The starting design was a 74-residue minibinder against a DUF503 domain-containing protein from Planctomycetota. In the model, its second strand lay along an exposed strand of the target, extending the sheet through backbone hydrogen bonds. All structures and binding changes described here were computed, and none was observed experimentally.

Target sequence: MIVGTLNIKVVMRGSRSLKDKRRIIKSLKDRIRNKFNVSVSETGSQDNLRSSEISVAMVGTDRQYVNSALSSLINFFRFFPQIELVDYDLDLF

Starting binder: DLPYLVVLFAYELKDGKGSRTSQRVVRTEAQLRAVVAELAARVRAAPPDVVKAYYEVKDGDRLLLSVNRKEVLA

Co-folded model of the target and the binder:
């Protein structure tokens, strides 16, 4: 069993309110769940209208496959509108 | 779109026991030194079965610096 996790910090330069941020983050999480076989949650900065910390977990049987899937997810964050990827930790166990 | 540096950090444990890849965005030399010091401390604190460790400093796509395990542990 291979477990992969991804912890990502993003900023949202155009967010004007917590309501606006929560809509952006909900859309992000919904698209991730639709495209990737992962568990995803906002795990920090929930009260910050301009930033968010997102955590992802994935289980698999092949280390290279899990690494490739989570690396693709990092690229998904890079190109998602209204957010900017700043920091991440990608861990394989 | 301000200019900034990206620090990439990675390590692997032997026998596929685990790995980490990290990115940090830094905007000042003080932040860079703090990130590098913290990442180097993680490598030093890792158990003796670390088989691969390094960090890189990039400006956009350009690699400015690459430091491998021997240099981190020395």
């Amino acid at each position: 069993m291979i477990v992969g996790t991804l912890n990502i910090k993003v900023v949202m330069r155009g967010s004007r309110s917590l309501k606006d941020k929560r809509r952006i983050i909900k859309s992000l999480k919904d698209r991730i769940r639709n495209k990737f076989n992962v568990s995803v949650s906002e795990t920090g900065s929930q009260d910050n209208l301009r930033s968010s910390e997102i955590s992802v977990a994935m289980v698999g049987t092949d280390r290279q496959y899990v690494n490739s899937a989570l690396s693709s997810l990092i690229n998904f964050f890079r190109f998602f509108p209204q957010i900017e990827l700043v920091d991440y930790d990608l861990d394989l166990f | 779109d301000l200019p900034y540096l990206v620090v990439l950090f990675a390590y692997e444990l032997k026998d596929g026991k685990g790995s980490r890849t990290s990115q940090r965005v830094v905007r000042t030399e003080a932040q860079l030194r703090a990130v590098v010091a913290e990442l180097a401390a993680r490598v030093r604190a890792a158990p003796p079965d670390v088989v691969k460790a390094y960090y890189e400093v990039k400006d956009g796509d350009r690699l400015l610096l690459s430091v491998n395990r021997k240099e981190v542990l020395a």

The binder's Ser19, Thr21 and Gln23 paired with the target's Leu92, Leu90 and Tyr88. In between, binder Arg20, Ser22 and Arg24 faced an acidic row on the target: Asp91, Asp89 and Asp87. Each mutant was built on and compared with the best design so far, called the reference. Below, mutated positions are always the binder's, and the residues they contact are the target's.

The first mutant combined S19D and V25I. Ser19 had paired with the backbone of Leu92, while Val25 rested on Val86 and hydrogen-bonded to Asp87 through its backbone. It was predicted to bind far worse, and no reliable pose emerged. Extra negative charge may be unwelcome near this acidic strand, but the two mutations could not be separated.

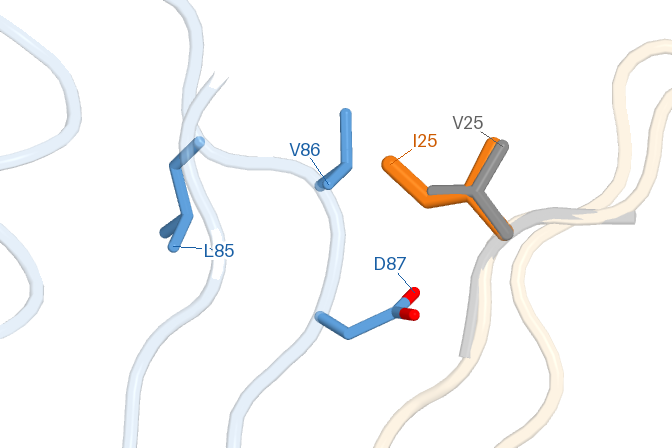
V25I laid onto the earlier design's pose near target Leu85, Val86 and Asp87, with the old side chain gray, the new one orange and target residues blue. Throughout, dashed lines are the polar contacts of just the one model drawn; the description keeps to bonds found in a majority of the models.

Next came S19N with R24Y. Arg24 had lain against Asp87, hydrogen-bonded to the Tyr88 backbone and formed a salt bridge with Asp89. The pair came out far behind in the prediction, again without a trustworthy placement. Tyrosine cannot replace that charge pairing, though Asn19 may have contributed too.

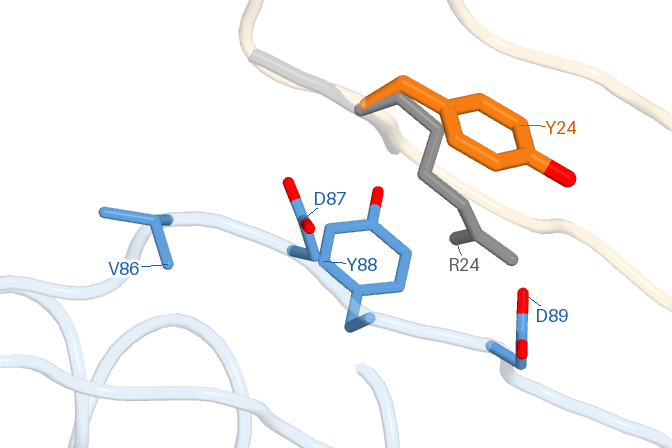
R24Y laid onto the earlier design's pose beside target Val86, Asp87, Tyr88 and Asp89.

V25R changed only the valine resting on Val86. This mutant was predicted to bind better and became the reference. Arg25 kept the Val86 contact and the backbone bond to Asp87, and also reached Glu84, packing against it and forming a salt bridge. Arginine probably suited the site because its hydrocarbon stem could do valine's job while its charged tip found a new partner.

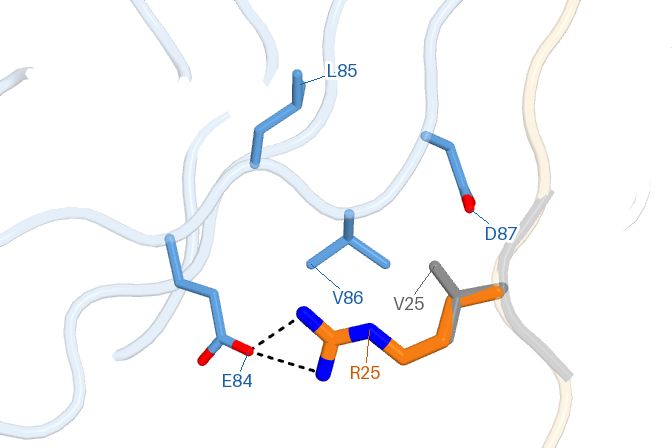
V25R with target Glu84, Leu85, Val86 and Asp87.

S19N was then paired with R24H, altering the serine opposite Leu92 and the arginine bridging to Asp89. Predicted binding was much worse, and the complex could not be modelled with confidence. Histidine is shorter and mostly neutral, so it was likely a poor substitute among aspartates, but Asn19 again clouded the comparison.

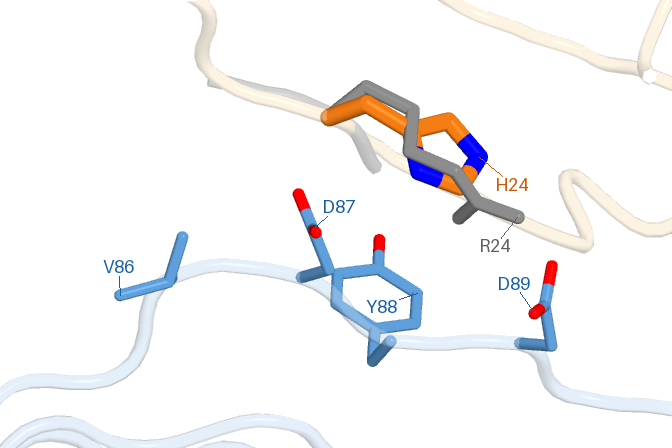
R24H with target Val86, Asp87, Tyr88 and Asp89.

T21A trimmed a threonine whose backbone paired with Leu90. The mutant fell far behind in the prediction and had no dependable pose. Alanine can make the same backbone bond, so the contacts did not explain this, although threonine generally favors strands more.

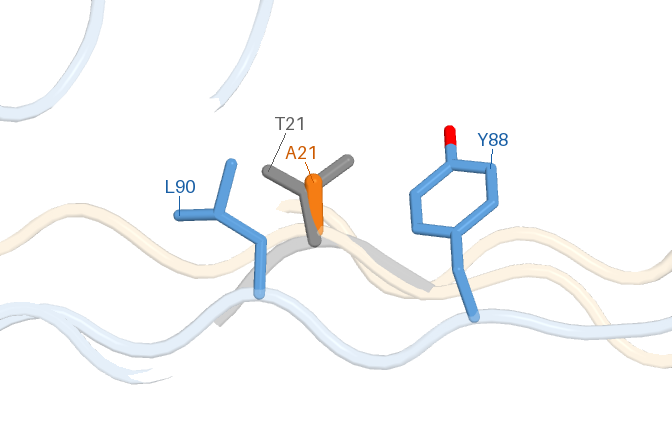
T21A with target Tyr88 and Leu90.

Another mutant carried Q23N and R25M. Gln23 had hydrogen-bonded to Arg78 and the Val86 backbone, besides pairing with and leaning on Tyr88, and Arg25 had bridged to Glu84. It was predicted to bind far worse. The shorter Asn23 kept only the Tyr88 contacts. Met25 gained a backbone bond to Val86 but lost Glu84, and binder Arg20 stopped packing against Asp89. The lost polar contacts at both positions plausibly added up.

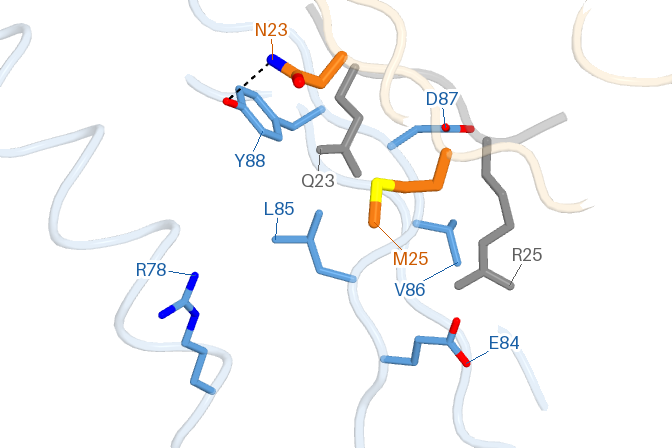
R25M and Q23N with target Arg78 and Glu84 through Tyr88.

G18T and R24Q replaced a loop glycine that only grazed Arg63, Leu92 and Phe93, and the arginine paired with Asp89. The prediction put this mutant far behind, with no credible pose. Glutamine lacks the charge and threonine restricts a flexible loop, so either could have been responsible.

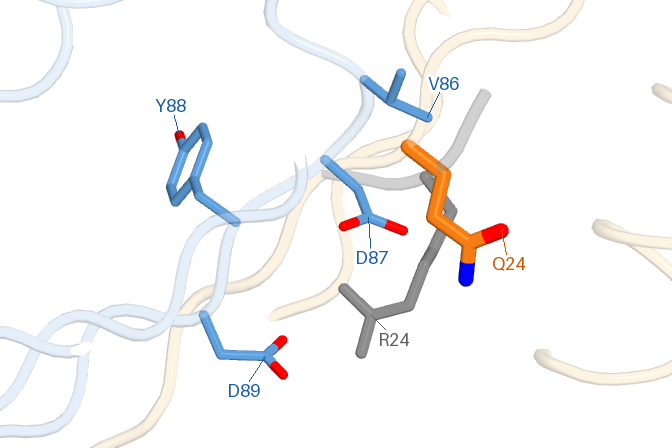
R24Q with target Val86, Asp87, Tyr88 and Asp89.

R25L on its own swapped the arginine touching Glu84 and Val86 for a hydrophobic residue. It was predicted to bind much worse. Leu25 still touched Val86 and bonded to Asp87, but the salt bridge was gone, as was the bond from binder Gln23 to Arg78. Covering Val86 was apparently not enough.

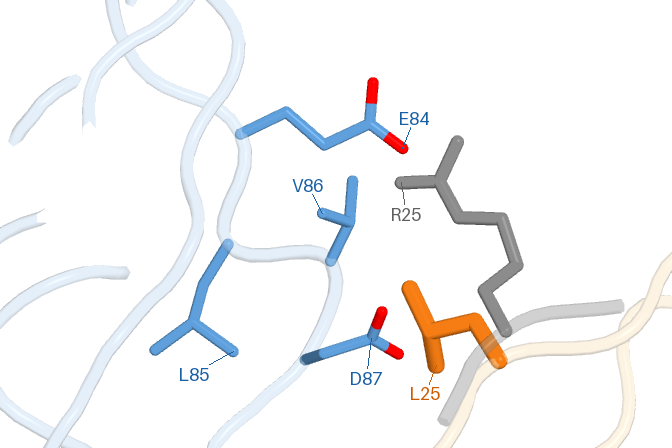
R25L with target Glu84, Leu85, Val86 and Asp87.

R27Y changed a loop arginine that had no consistent target contact in the reference. The mutant came out ahead in the prediction and was carried forward. Tyr27 had no consistent contact either. In the starting model Arg27 had sat near the target's Arg13, so relief of charge repulsion is possible, but the contacts did not establish a cause.

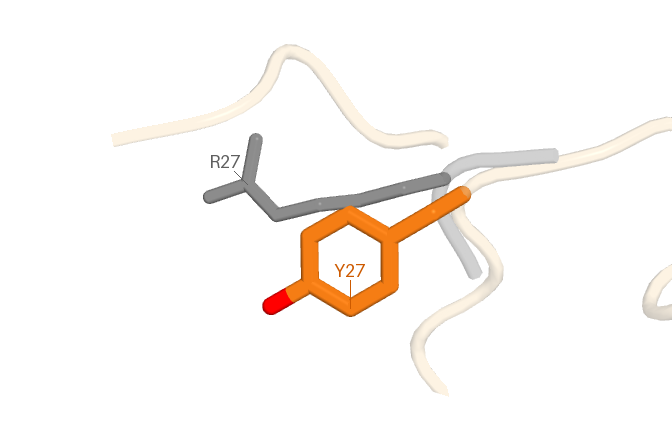
R27Y, with no target residue close enough to be drawn.

S19M replaced a serine that, in this reference, hydrogen-bonded to Arg63 as well as pairing with Leu92. Binding was predicted to be worse. Met19 kept the backbone pairing and packed against Leu92, but lost the Arg63 bond. The added hydrophobic contact seemingly did not make up for the small hydroxyl side chain.

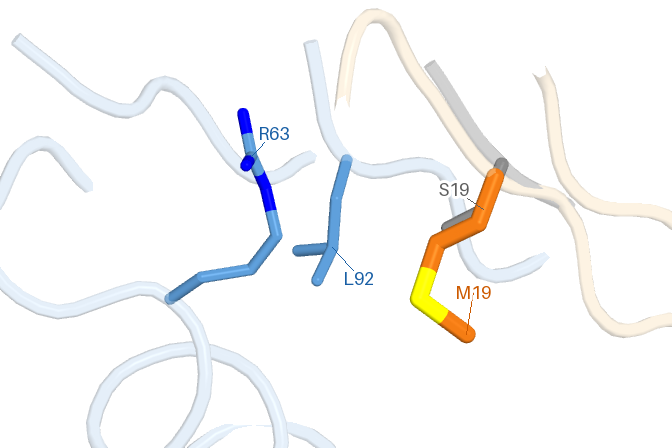
S19M with target Arg63 and Leu92.

R25V restored the original valine, removing an arginine that bridged to Glu84 but now also sat near the like-charged Arg13. This reversion came out behind in the prediction. Val25 kept only the Val86 and Asp87 contacts, suggesting that the salt bridge outweighed any repulsion from Arg13.

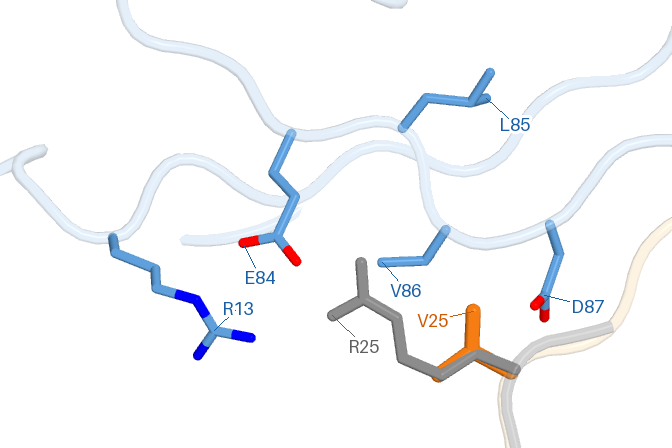
R25V with target Arg13 and Glu84 through Asp87.

Y4I, at a loop position with no lasting target contact, was combined with R25M at the arginine facing Glu84. The mutant was predicted to bind far worse. Ile4 likewise made no lasting contact, and Met25 held Val86 and Asp87 but not Glu84. That fitted a need for charge rather than length alone, although Ile4 could have affected the binder's fold.

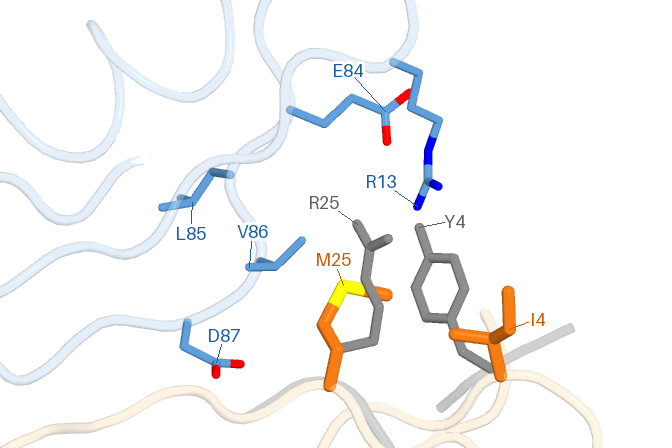
R25M and Y4I with target Arg13 and Glu84 through Asp87.

S22N and R24H together altered two partners of Asp89, the serine's hydrogen bond and the arginine's salt bridge. They came out far behind in the prediction, and no reliable pose was found. Disturbing both holds on one aspartate is a plausible cause, with each mutation's share unknown.

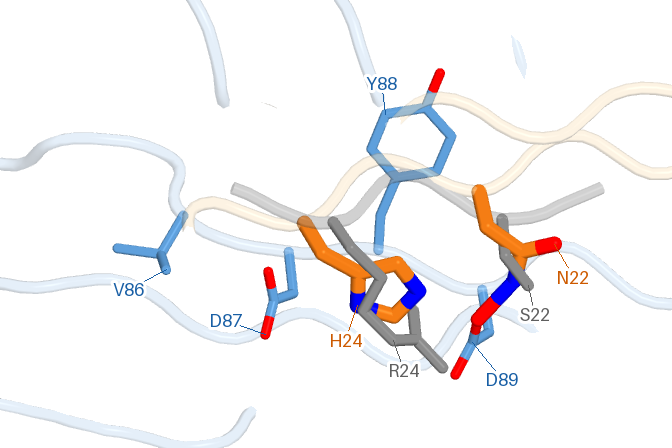
R24H and S22N with target Val86, Asp87, Tyr88 and Asp89.

T21M was tried with R25L, changing the threonine paired with Leu90 and the arginine paired with Glu84. Predicted binding was far worse. Met21 simply kept the backbone bond, while Leu25 added one to Val86 and lost Glu84. R25L alone had already been costly, so this said little about methionine at 21.

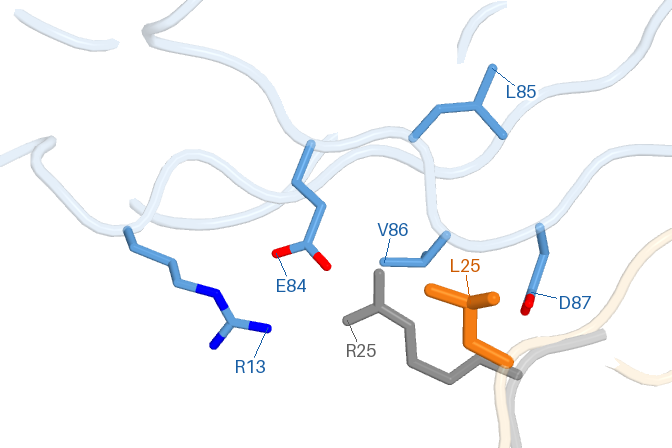
R25L with target Arg13 and Glu84 through Asp87.

R24I changed only the arginine that touched Asp87, Tyr88 and Asp89. It was predicted to bind worse. Ile24 merely brushed Asp87, with neither the hydrogen bond nor the salt bridge. Isoleucine suits a strand, but it probably had little to offer these carboxylates.

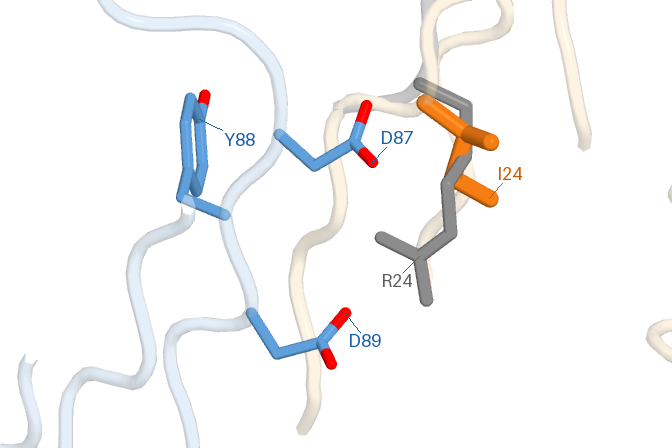
R24I with target Asp87, Tyr88 and Asp89.

Q23R with R25N replaced the glutamine bonded to the Val86 backbone and the arginine bridging to Glu84. This mutant came out behind in the prediction. Arg23 kept the Tyr88 contacts but lost the Val86 bond. Asn25 bonded to the backbones of Leu85 and Val86, and binder Tyr27 picked up a hydrogen bond to Glu84. These neutral bonds apparently fell short of replacing what was lost.

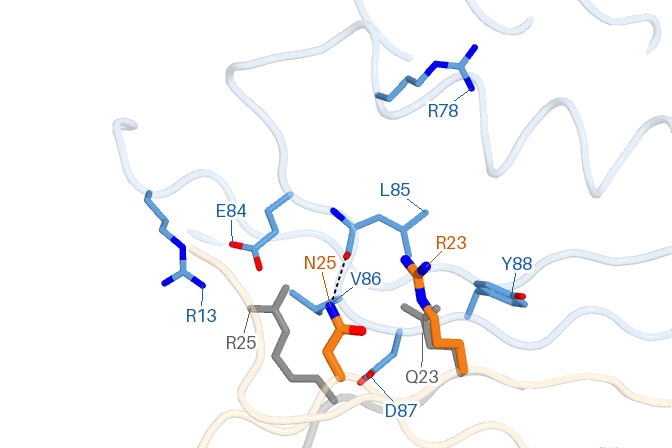
R25N and Q23R with target Arg13, Arg78 and Glu84 through Tyr88.

R24W put a large aromatic ring in place of the arginine linked to Asp87, Tyr88 and Asp89. It was predicted to bind far worse. Trp24 packed against Asp87 but made neither polar contact, and binder Gln23 lost its bond to Val86. Beyond removing the charge, the bulk may have disturbed its neighbor, which could explain a larger penalty than isoleucine's.

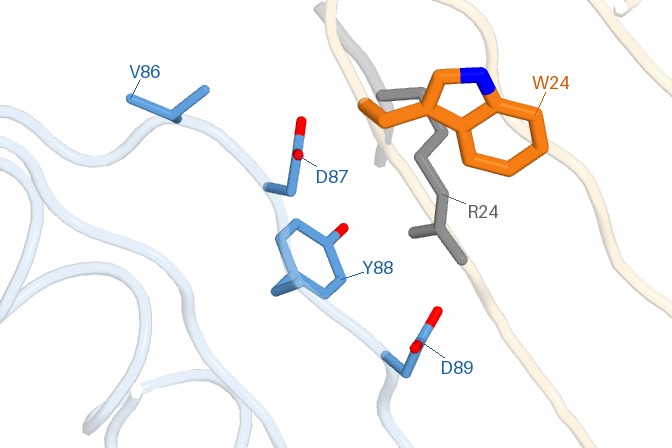
R24W with target Val86, Asp87, Tyr88 and Asp89.

T21A was next combined with P47R. Thr21 had paired with Leu90, and Pro47 lay in a loop without persistent target contact. The mutant was predicted to bind better and became the reference. Ala21 kept the backbone bond, and Arg47 had no persistent contact, so the contacts left the gain unexplained. T21A alone had fared very badly, but in a design that also lacked Tyr27, so neither mutation could be given the credit.

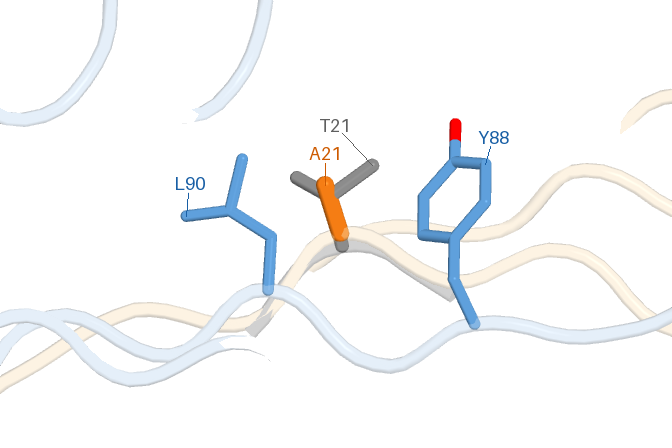
T21A with target Tyr88 and Leu90.

R25N alone shortened and neutralized the residue touching Glu84, Val86 and Asp87. The prediction placed it far behind, without a dependable pose. Losing the salt bridge was the likely reason, as with the other replacements of Arg25.

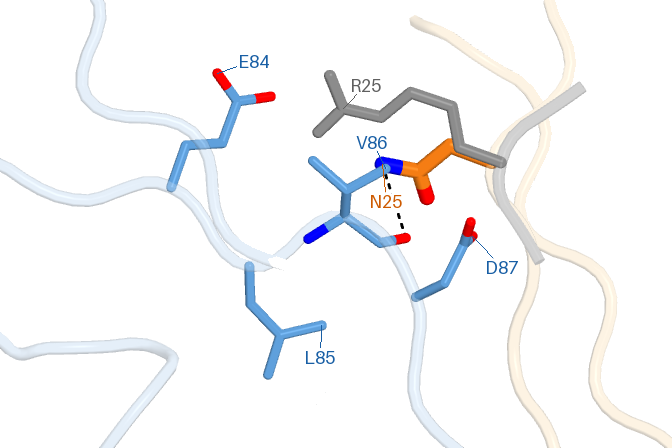
R25N with target Glu84, Leu85, Val86 and Asp87.

The best design overall carried T21A, V25R, R27Y and P47R, and was predicted to bind far better than the start. Its confidently modelled interface retained the strand pairing and included a salt bridge from binder Asp1 to target Arg13.

Final binder: DLPYLVVLFAYELKDGKGSRASQRRVYTEAQLRAVVAELAARVRAARPDVVKAYYEVKDGDRLLLSVNRKEVLA

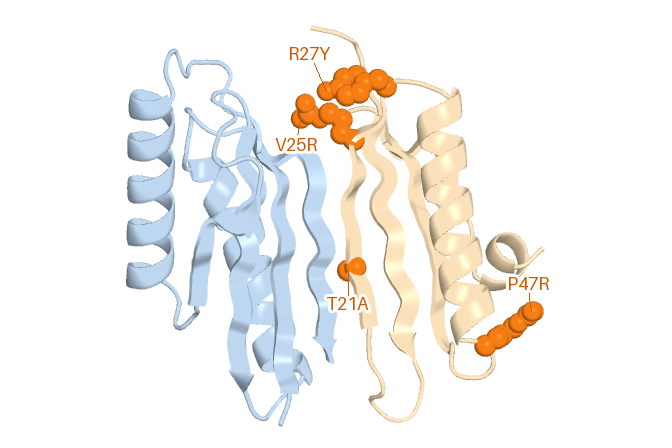
The whole final complex, with the target pale blue, the binder pale orange and side chains that differ from the start as orange spheres.

For this target, the predictions favored a binder strand whose backbone pairs with Leu92, Leu90 and Tyr88 and whose side chains complement the acidic residues alongside. The strongest evidence was for arginine at binder position 24, reaching Asp89, and at 25, reaching Glu84 while covering Val86. Arg20 against Asp91, Ser22 against Asp89 and Gln23 against Tyr88 and Val86 also carried the interface, though none was varied alone. Small, polar serine was preferred to methionine at 19, and tyrosine to arginine at 27, while alanine at 21 depended on context. The main things to avoid were neutral replacements at 24 or 25, whether hydrophobic or polar, and especially a bulky ring at 24.